Target, ribosomal protein L7Ae from Anoxynatronum: MLGFAARAGKLISGETGSRIAVTKKKAKLMIMAEDAAATTQHEFMQLAERYQTPILKILTRQELGNAIGKSPRAIVVVVDPGFAIQINKRAAE

Starting binder, a nanobody (VHH) of 113 residues: QVQLQESGGGLVQPGGSLRLSCAASGTTIRIYTMGWYRQAPGKERELVASIFSSGSTYYAESVEGRFTISRDNVKNTLYLQMNSLKPEDTAMYYCRDQFRNSWGQGTQVTVSS

The site on the target took in a strand from Ile55 to Ile58, the adjacent Pro54 and loop residue Glu34, and two helical patches, one from Gln41 to Glu49 and the other from Ile85 to Ala92. Numbering runs sequentially along each chain and follows no antibody scheme. All structures were predicted, and every outcome was computed from them rather than measured. Each trial was compared with the reference, the best design up to that point.

## Trial 1: position 31

Lysine in place of the binder's Ile31, in CDR1, improved predicted binding and became the reference. Both side chains packed against the target's Ala92, and the binder's Ser56 lost a hydrogen bond to the target's Glu34. These contacts did not explain the gain.

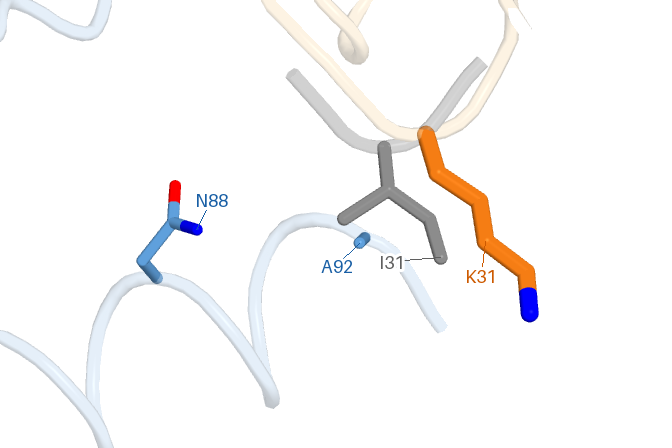
Lysine in place of Ile31 near the target's Asn88 and Ala92, with the old side chain gray, the new one orange and target residues blue. Each close-up shows one of several predicted models, with close polar atoms joined by dashes; the description keeps to bonds found in a majority of the models.

## Trial 2: position 50

Aspartate in place of the binder's Ser50, in CDR2, scored far below the reference. Serine had only grazed the target's Met45, whereas aspartate pressed against it, probably at the cost of burying a charge beside a hydrophobic side chain. New hydrogen bonds from the binder's Ser54 and Ser56 to the target's Glu34 did not compensate.

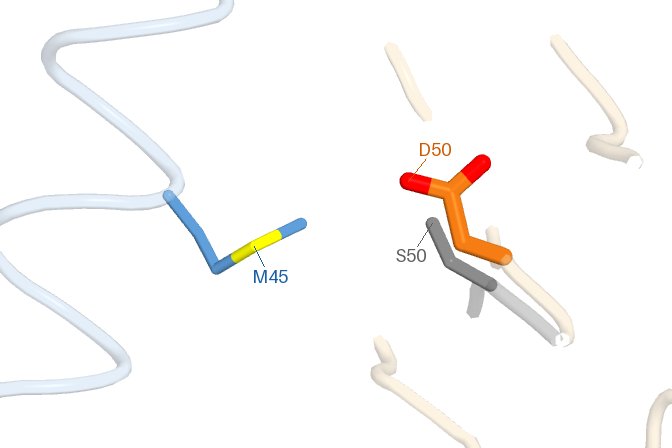
Aspartate in place of Ser50, with the target's Met45.

## Trial 3: positions 33 and 98

Isoleucine in place of the binder's Thr33 (CDR1), together with phenylalanine in place of Gln98 (CDR3), was computed to be highly unfavorable. The variant could not be placed reliably on the target. Both original residues had hydrogen-bonded to the backbone of the target's Ile55, which neither new side chain could do, but the trial did not separate their effects.

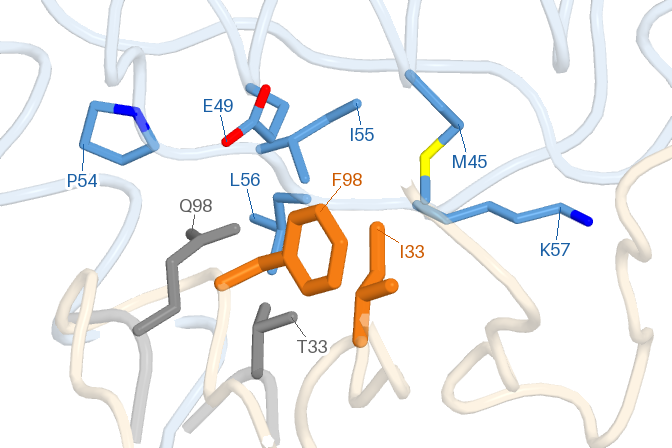
Isoleucine in place of Thr33 and phenylalanine in place of Gln98, with target residues including Pro54, Ile55 and Leu56.

## Trial 4: position 30

With asparagine in place of the binder's Arg30, in CDR1, predicted binding was reduced. Arginine had brushed the target's Ala92, and the shorter asparagine made no lasting contact. So small a loss explained little, especially as the binder gained contacts elsewhere.

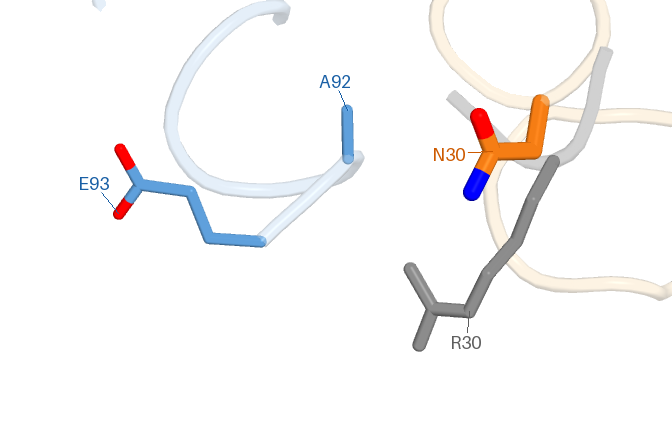
Asparagine in place of Arg30, with the target's Ala92 and Glu93.

## Trial 5: positions 29 and 100

Valine in place of the binder's Ile29 (CDR1) and tyrosine in place of Arg100 (CDR3) together scored above the reference, and both were carried forward. Neither position touched the target consistently, before or after. Elsewhere, the binder's Tyr32 gained packing against the target's Lys89, Ser53 met Ala92, and Ser56 regained its bond to Glu34. The benefit may have come indirectly through loop shape, and neither change could be credited alone.

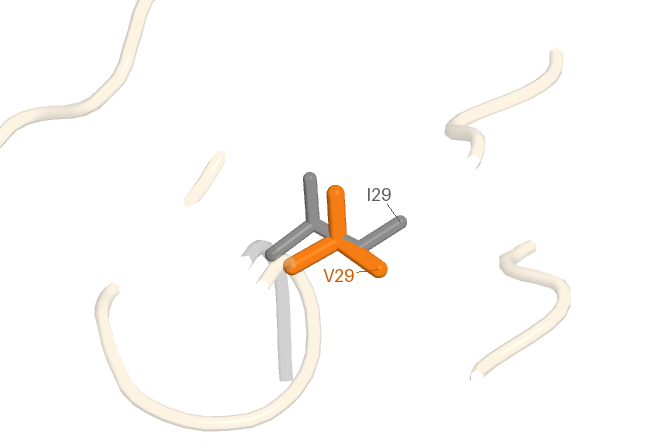
Valine in place of Ile29, with no target residue near enough to draw.

## Trial 6: position 58

Methionine in place of the binder's Tyr58, in CDR2, greatly reduced predicted binding. Tyrosine had lain against the target's Gln41, His42 and Met45 and hydrogen-bonded to His42. Methionine kept Gln41 and Met45 and reached Met32, but lost His42 entirely, while the binder's Phe52 lost contact with Met45. This patch appeared to suit a flat ring with a polar tip better than a flexible hydrophobic chain.

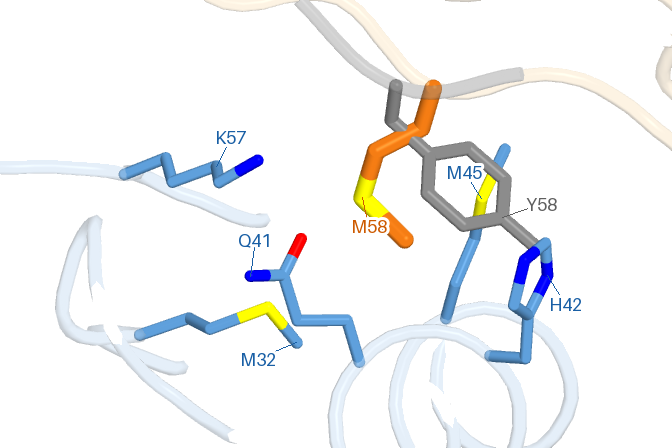
Methionine in place of Tyr58, with the target's Met32, Gln41, His42, Met45 and Lys57.

## Trial 7: position 28

Asparagine in place of the binder's Thr28, in CDR1, left predicted binding essentially unchanged, and the reference stood. Neither residue held a contact with the target, consistent with a position outside the interface.

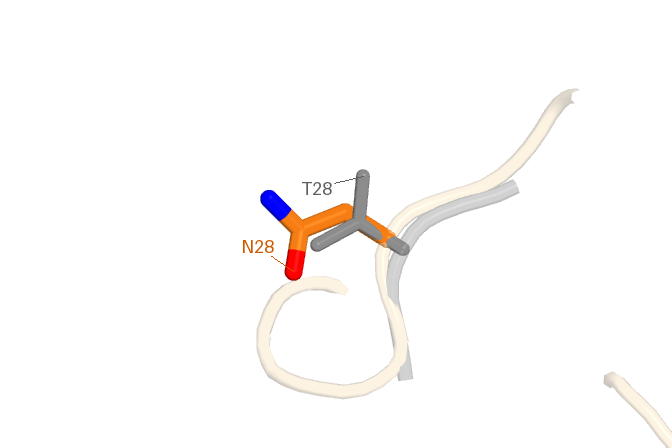
Asparagine in place of Thr28, with no target residue close enough to show.

## Trial 8: position 52

Leucine in place of the binder's Phe52, in CDR2, scored far below the reference. The ring had packed against the target's Met45, Ile55, Leu56 and Lys57, bridging helix and strand, and with leucine no dependable binding arrangement emerged. Hydrophobicity alone seemed insufficient without the ring's breadth.

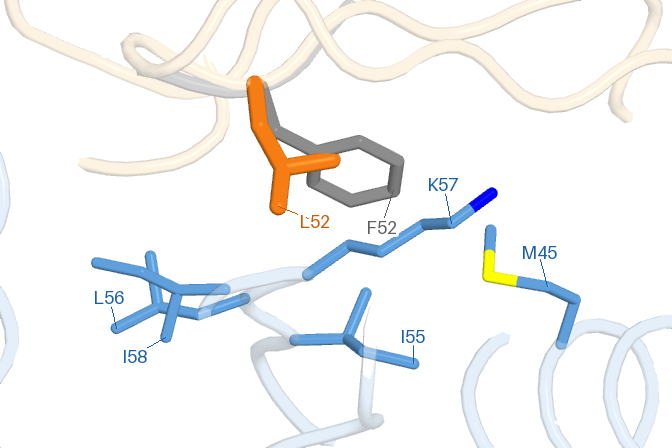
Leucine in place of Phe52, overlaid on the earlier design's pose, with the target's Met45 and Ile55 to Ile58.

## Trial 9: position 98

Phenylalanine in place of the binder's Gln98, this time alone, was computed to be highly unfavorable. Glutamine had packed against the target's Pro54 and Ile55 and hydrogen-bonded to the Ile55 backbone. The variant's position on the target was uncertain, so this change sufficed to unsettle the modelled complex without any change at position 33.

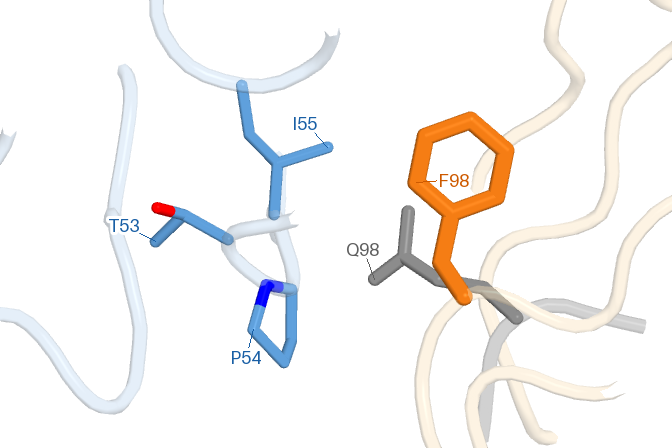
Phenylalanine in place of Gln98, with the target's Thr53, Pro54 and Ile55.

## Trial 10: position 98

Predicted binding fell sharply with tyrosine in place of the binder's Gln98. Tyrosine found no stable contact, and the binder's Tyr32, Leu47 and Ser53 lost their packing against the target's Lys89, Glu49 and Ala92, respectively. A hydroxyl at the end of a rigid ring apparently could not stand in for glutamine's amide.

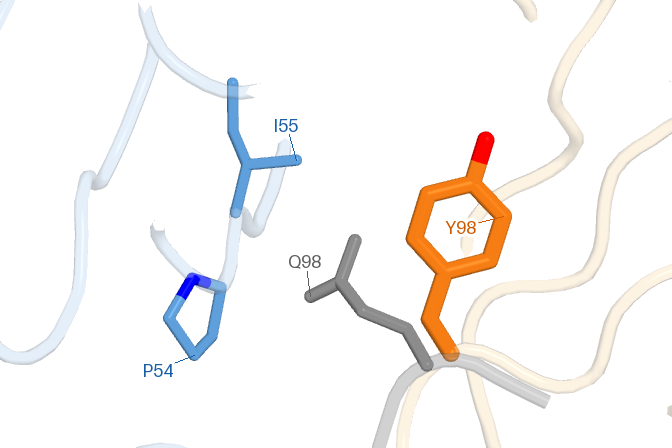
Tyrosine in place of Gln98, with the target's Pro54 and Ile55.

## Trial 11: position 32

Isoleucine in place of the binder's Tyr32, in CDR1, scored below the reference. Tyrosine had rested against the target's Lys89, whereas isoleucine made no persistent contact, and the binder's Phe99 also lost Lys89. An aromatic face can lie along a lysine's hydrocarbon chain, which the shorter, branched residue probably could not reach.

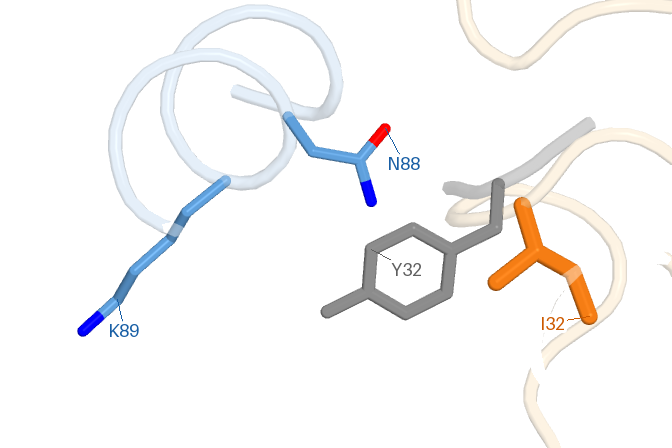
Isoleucine in place of Tyr32, with the target's Asn88 and Lys89.

## Trial 12: position 98

Tryptophan in place of the binder's Gln98 greatly reduced predicted binding. It packed against the target's Met45, Ala48, Glu49 and Ile55, but gave up Pro54 and the backbone hydrogen bond. The binder's Tyr32, Leu47 and Ser53 lost the same contacts as in trial 10. Wider hydrophobic contact did not seem to make up for the missing amide.

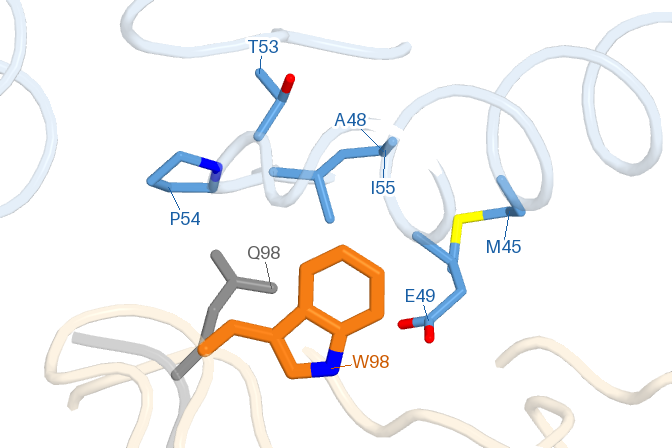
Tryptophan in place of Gln98, with target residues including Met45, Ala48, Glu49, Pro54 and Ile55.

## Trial 13: position 31

Proline in place of the binder's Lys31 was computed to be favorable and became the reference. Like isoleucine and lysine before it, proline packed against the target's Ala92. Around it, the binder's Tyr32 gained contact with Ala92, Phe99 reached Ile85, and Ser53 shifted from Ala92 to Ala91. Proline restricts the backbone and may have settled CDR1 against this helix.

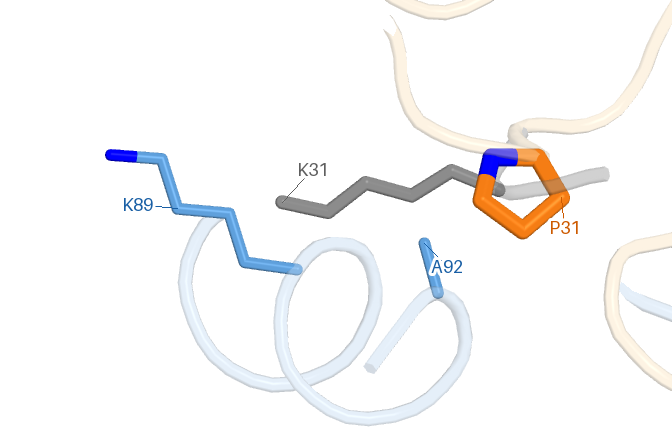
Proline in place of Lys31, with the target's Lys89 and Ala92.

## Trial 14: position 98

Phenylalanine in place of the binder's Gln98, now alongside Pro31, scored far below the reference. Glutamine had still held the target's Pro54 and Ile55, and without it the model again settled on no trustworthy arrangement. The altered CDR1 did not make a ring tolerable here.

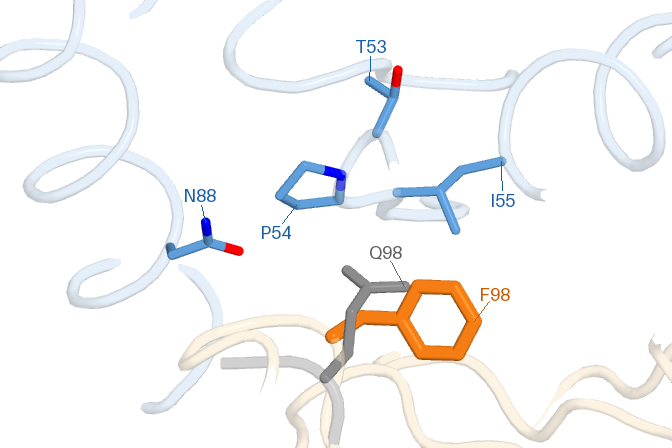
Phenylalanine in place of Gln98, with the target's Thr53, Pro54, Ile55 and Asn88.

## Trial 15: positions 32 and 57

Aspartate in place of the binder's Tyr32, with serine in place of Thr57 in CDR2, greatly reduced predicted binding. Tyrosine's packing against the target's Asn88, Lys89 and Ala92 vanished, and aspartate formed no lasting pair with the lysine. Thr57 had hydrogen-bonded through its backbone to the target's Lys57, which serine only skimmed. A salt bridge gained between the binder's Arg96 and the target's Glu49 did not offset the losses, for which either change could have been responsible.

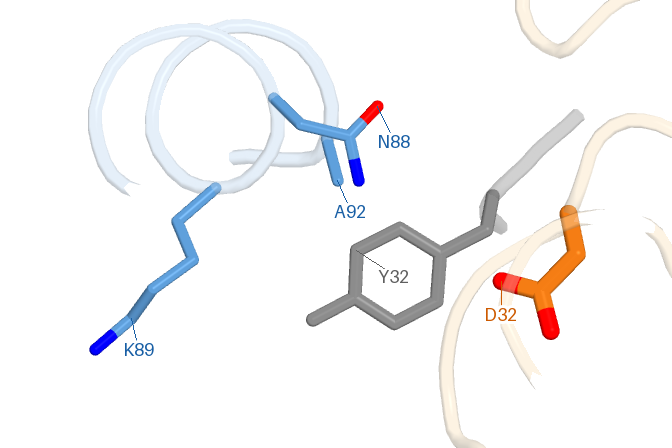
Aspartate in place of Tyr32, with the target's Asn88, Lys89 and Ala92.

## Trial 16: position 52

Aspartate in place of the binder's Phe52 was computed to be highly unfavorable. As with leucine, the variant could not be positioned with confidence. Both results suggested a need for the broad ring between the target's Met45 and the strand, and aspartate also brought a charge to a largely hydrophobic patch.

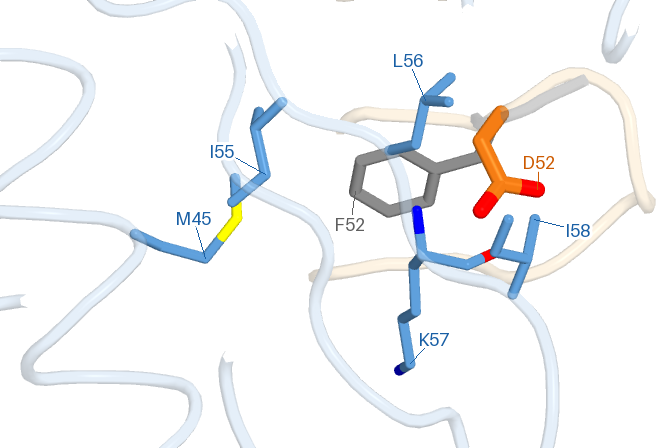
Aspartate in place of Phe52, overlaid on the earlier design's pose, with the target's Met45 and Ile55 to Ile58.

## Trial 17: position 33

Alanine in place of the binder's Thr33 scored far below the reference. The hydrogen bond to the backbone of the target's Ile55 gave way to a glancing contact, and a new bond from the binder's Ser53 to the target's Asn88 did not compensate. Threonine's hydroxyl, which the isoleucine of trial 3 also lacked, was probably the important feature.

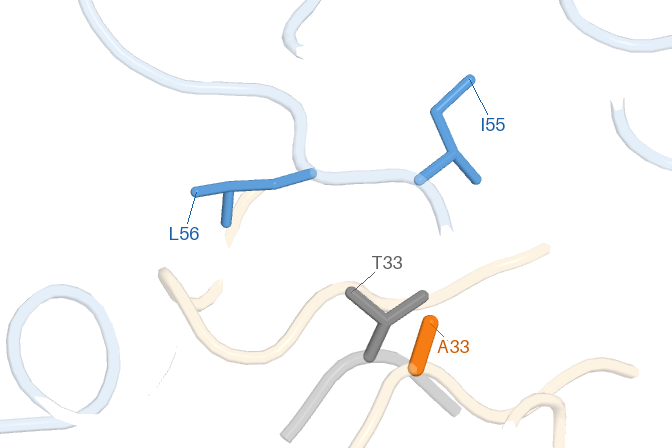
Alanine in place of Thr33, with the target's Ile55 and Leu56.

## Trial 18: positions 32 and 98

With phenylalanine in place of the binder's Tyr32 and glutamate in place of Gln98, predicted binding was greatly reduced, and no reliable complex emerged. Phenylalanine kept the ring that had met the target's Asn88, Lys89 and Ala92 but lacked the hydroxyl. Glutamate kept glutamine's shape but, when charged, could not donate a hydrogen bond to the target's Ile55 backbone. That explanation fitted the other results at position 98, though neither change was isolated.

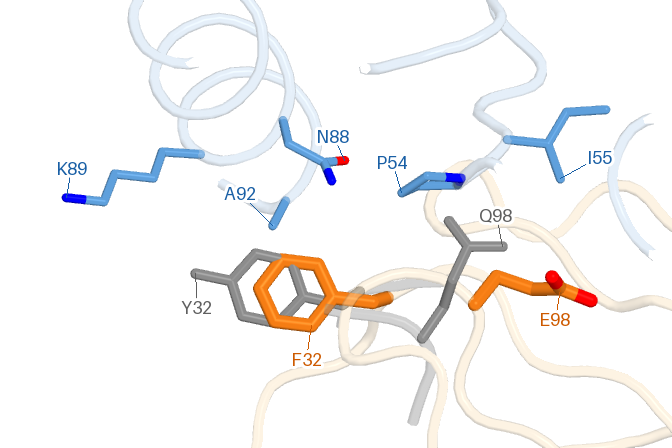
Phenylalanine in place of Tyr32 and glutamate in place of Gln98, with the target's Pro54, Ile55, Asn88, Lys89 and Ala92.

## What the predictions favored

The best design came from trial 13 and carried valine in place of Ile29, proline in place of Ile31 and tyrosine in place of Arg100. It scored far above the starting binder, and its interface was predicted with confidence.

Final binder: QVQLQESGGGLVQPGGSLRLSCAASGTTVRPYTMGWYRQAPGKERELVASIFSSGSTYYAESVEGRFTISRDNVKNTLYLQMNSLKPEDTAMYYCRDQFYNSWGQGTQVTVSS

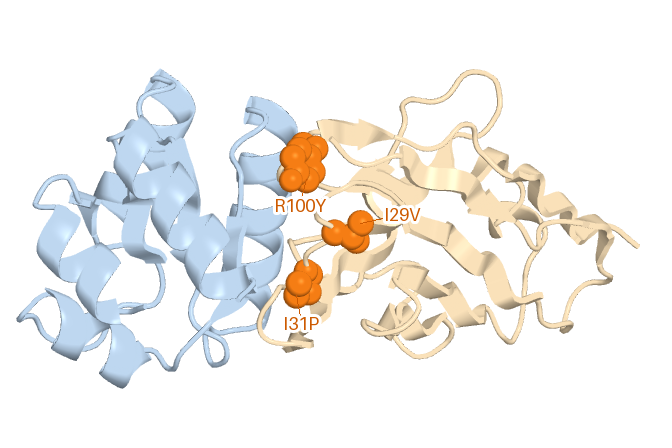
The final complex, with the target pale blue, the binder pale orange and the side chains that differ from the start as orange spheres.

Along the target's strand, the predictions favored polar partners for the backbone. The binder's Thr33 and Gln98 both hydrogen-bonded to Ile55, and every variant replacing either scored far lower. The binder's Ser54 and Thr57 added hydrogen bonds at the target's Lys57.

Against the helices, the predictions favored aromatic residues on the binder: Phe52 between the target's Met45 and the strand, Tyr58 with its hydrogen bond to His42, and Tyr32 along Asn88, Lys89 and Ala92. The binder's Phe99 covered the target's Ile85, Asn88 and Lys89, and framework residues Tyr37 and Leu47 met Glu49, although these positions were never varied.

The computed gains came at the binder's periphery, from lysine and then proline at position 31 and from the paired changes at 29 and 100. The predictions argued against rings at 98, non-aromatic replacements at 32, 52 and 58, loss of the hydroxyl at 33, asparagine at 30, and aspartate at 50 beside the target's Met45.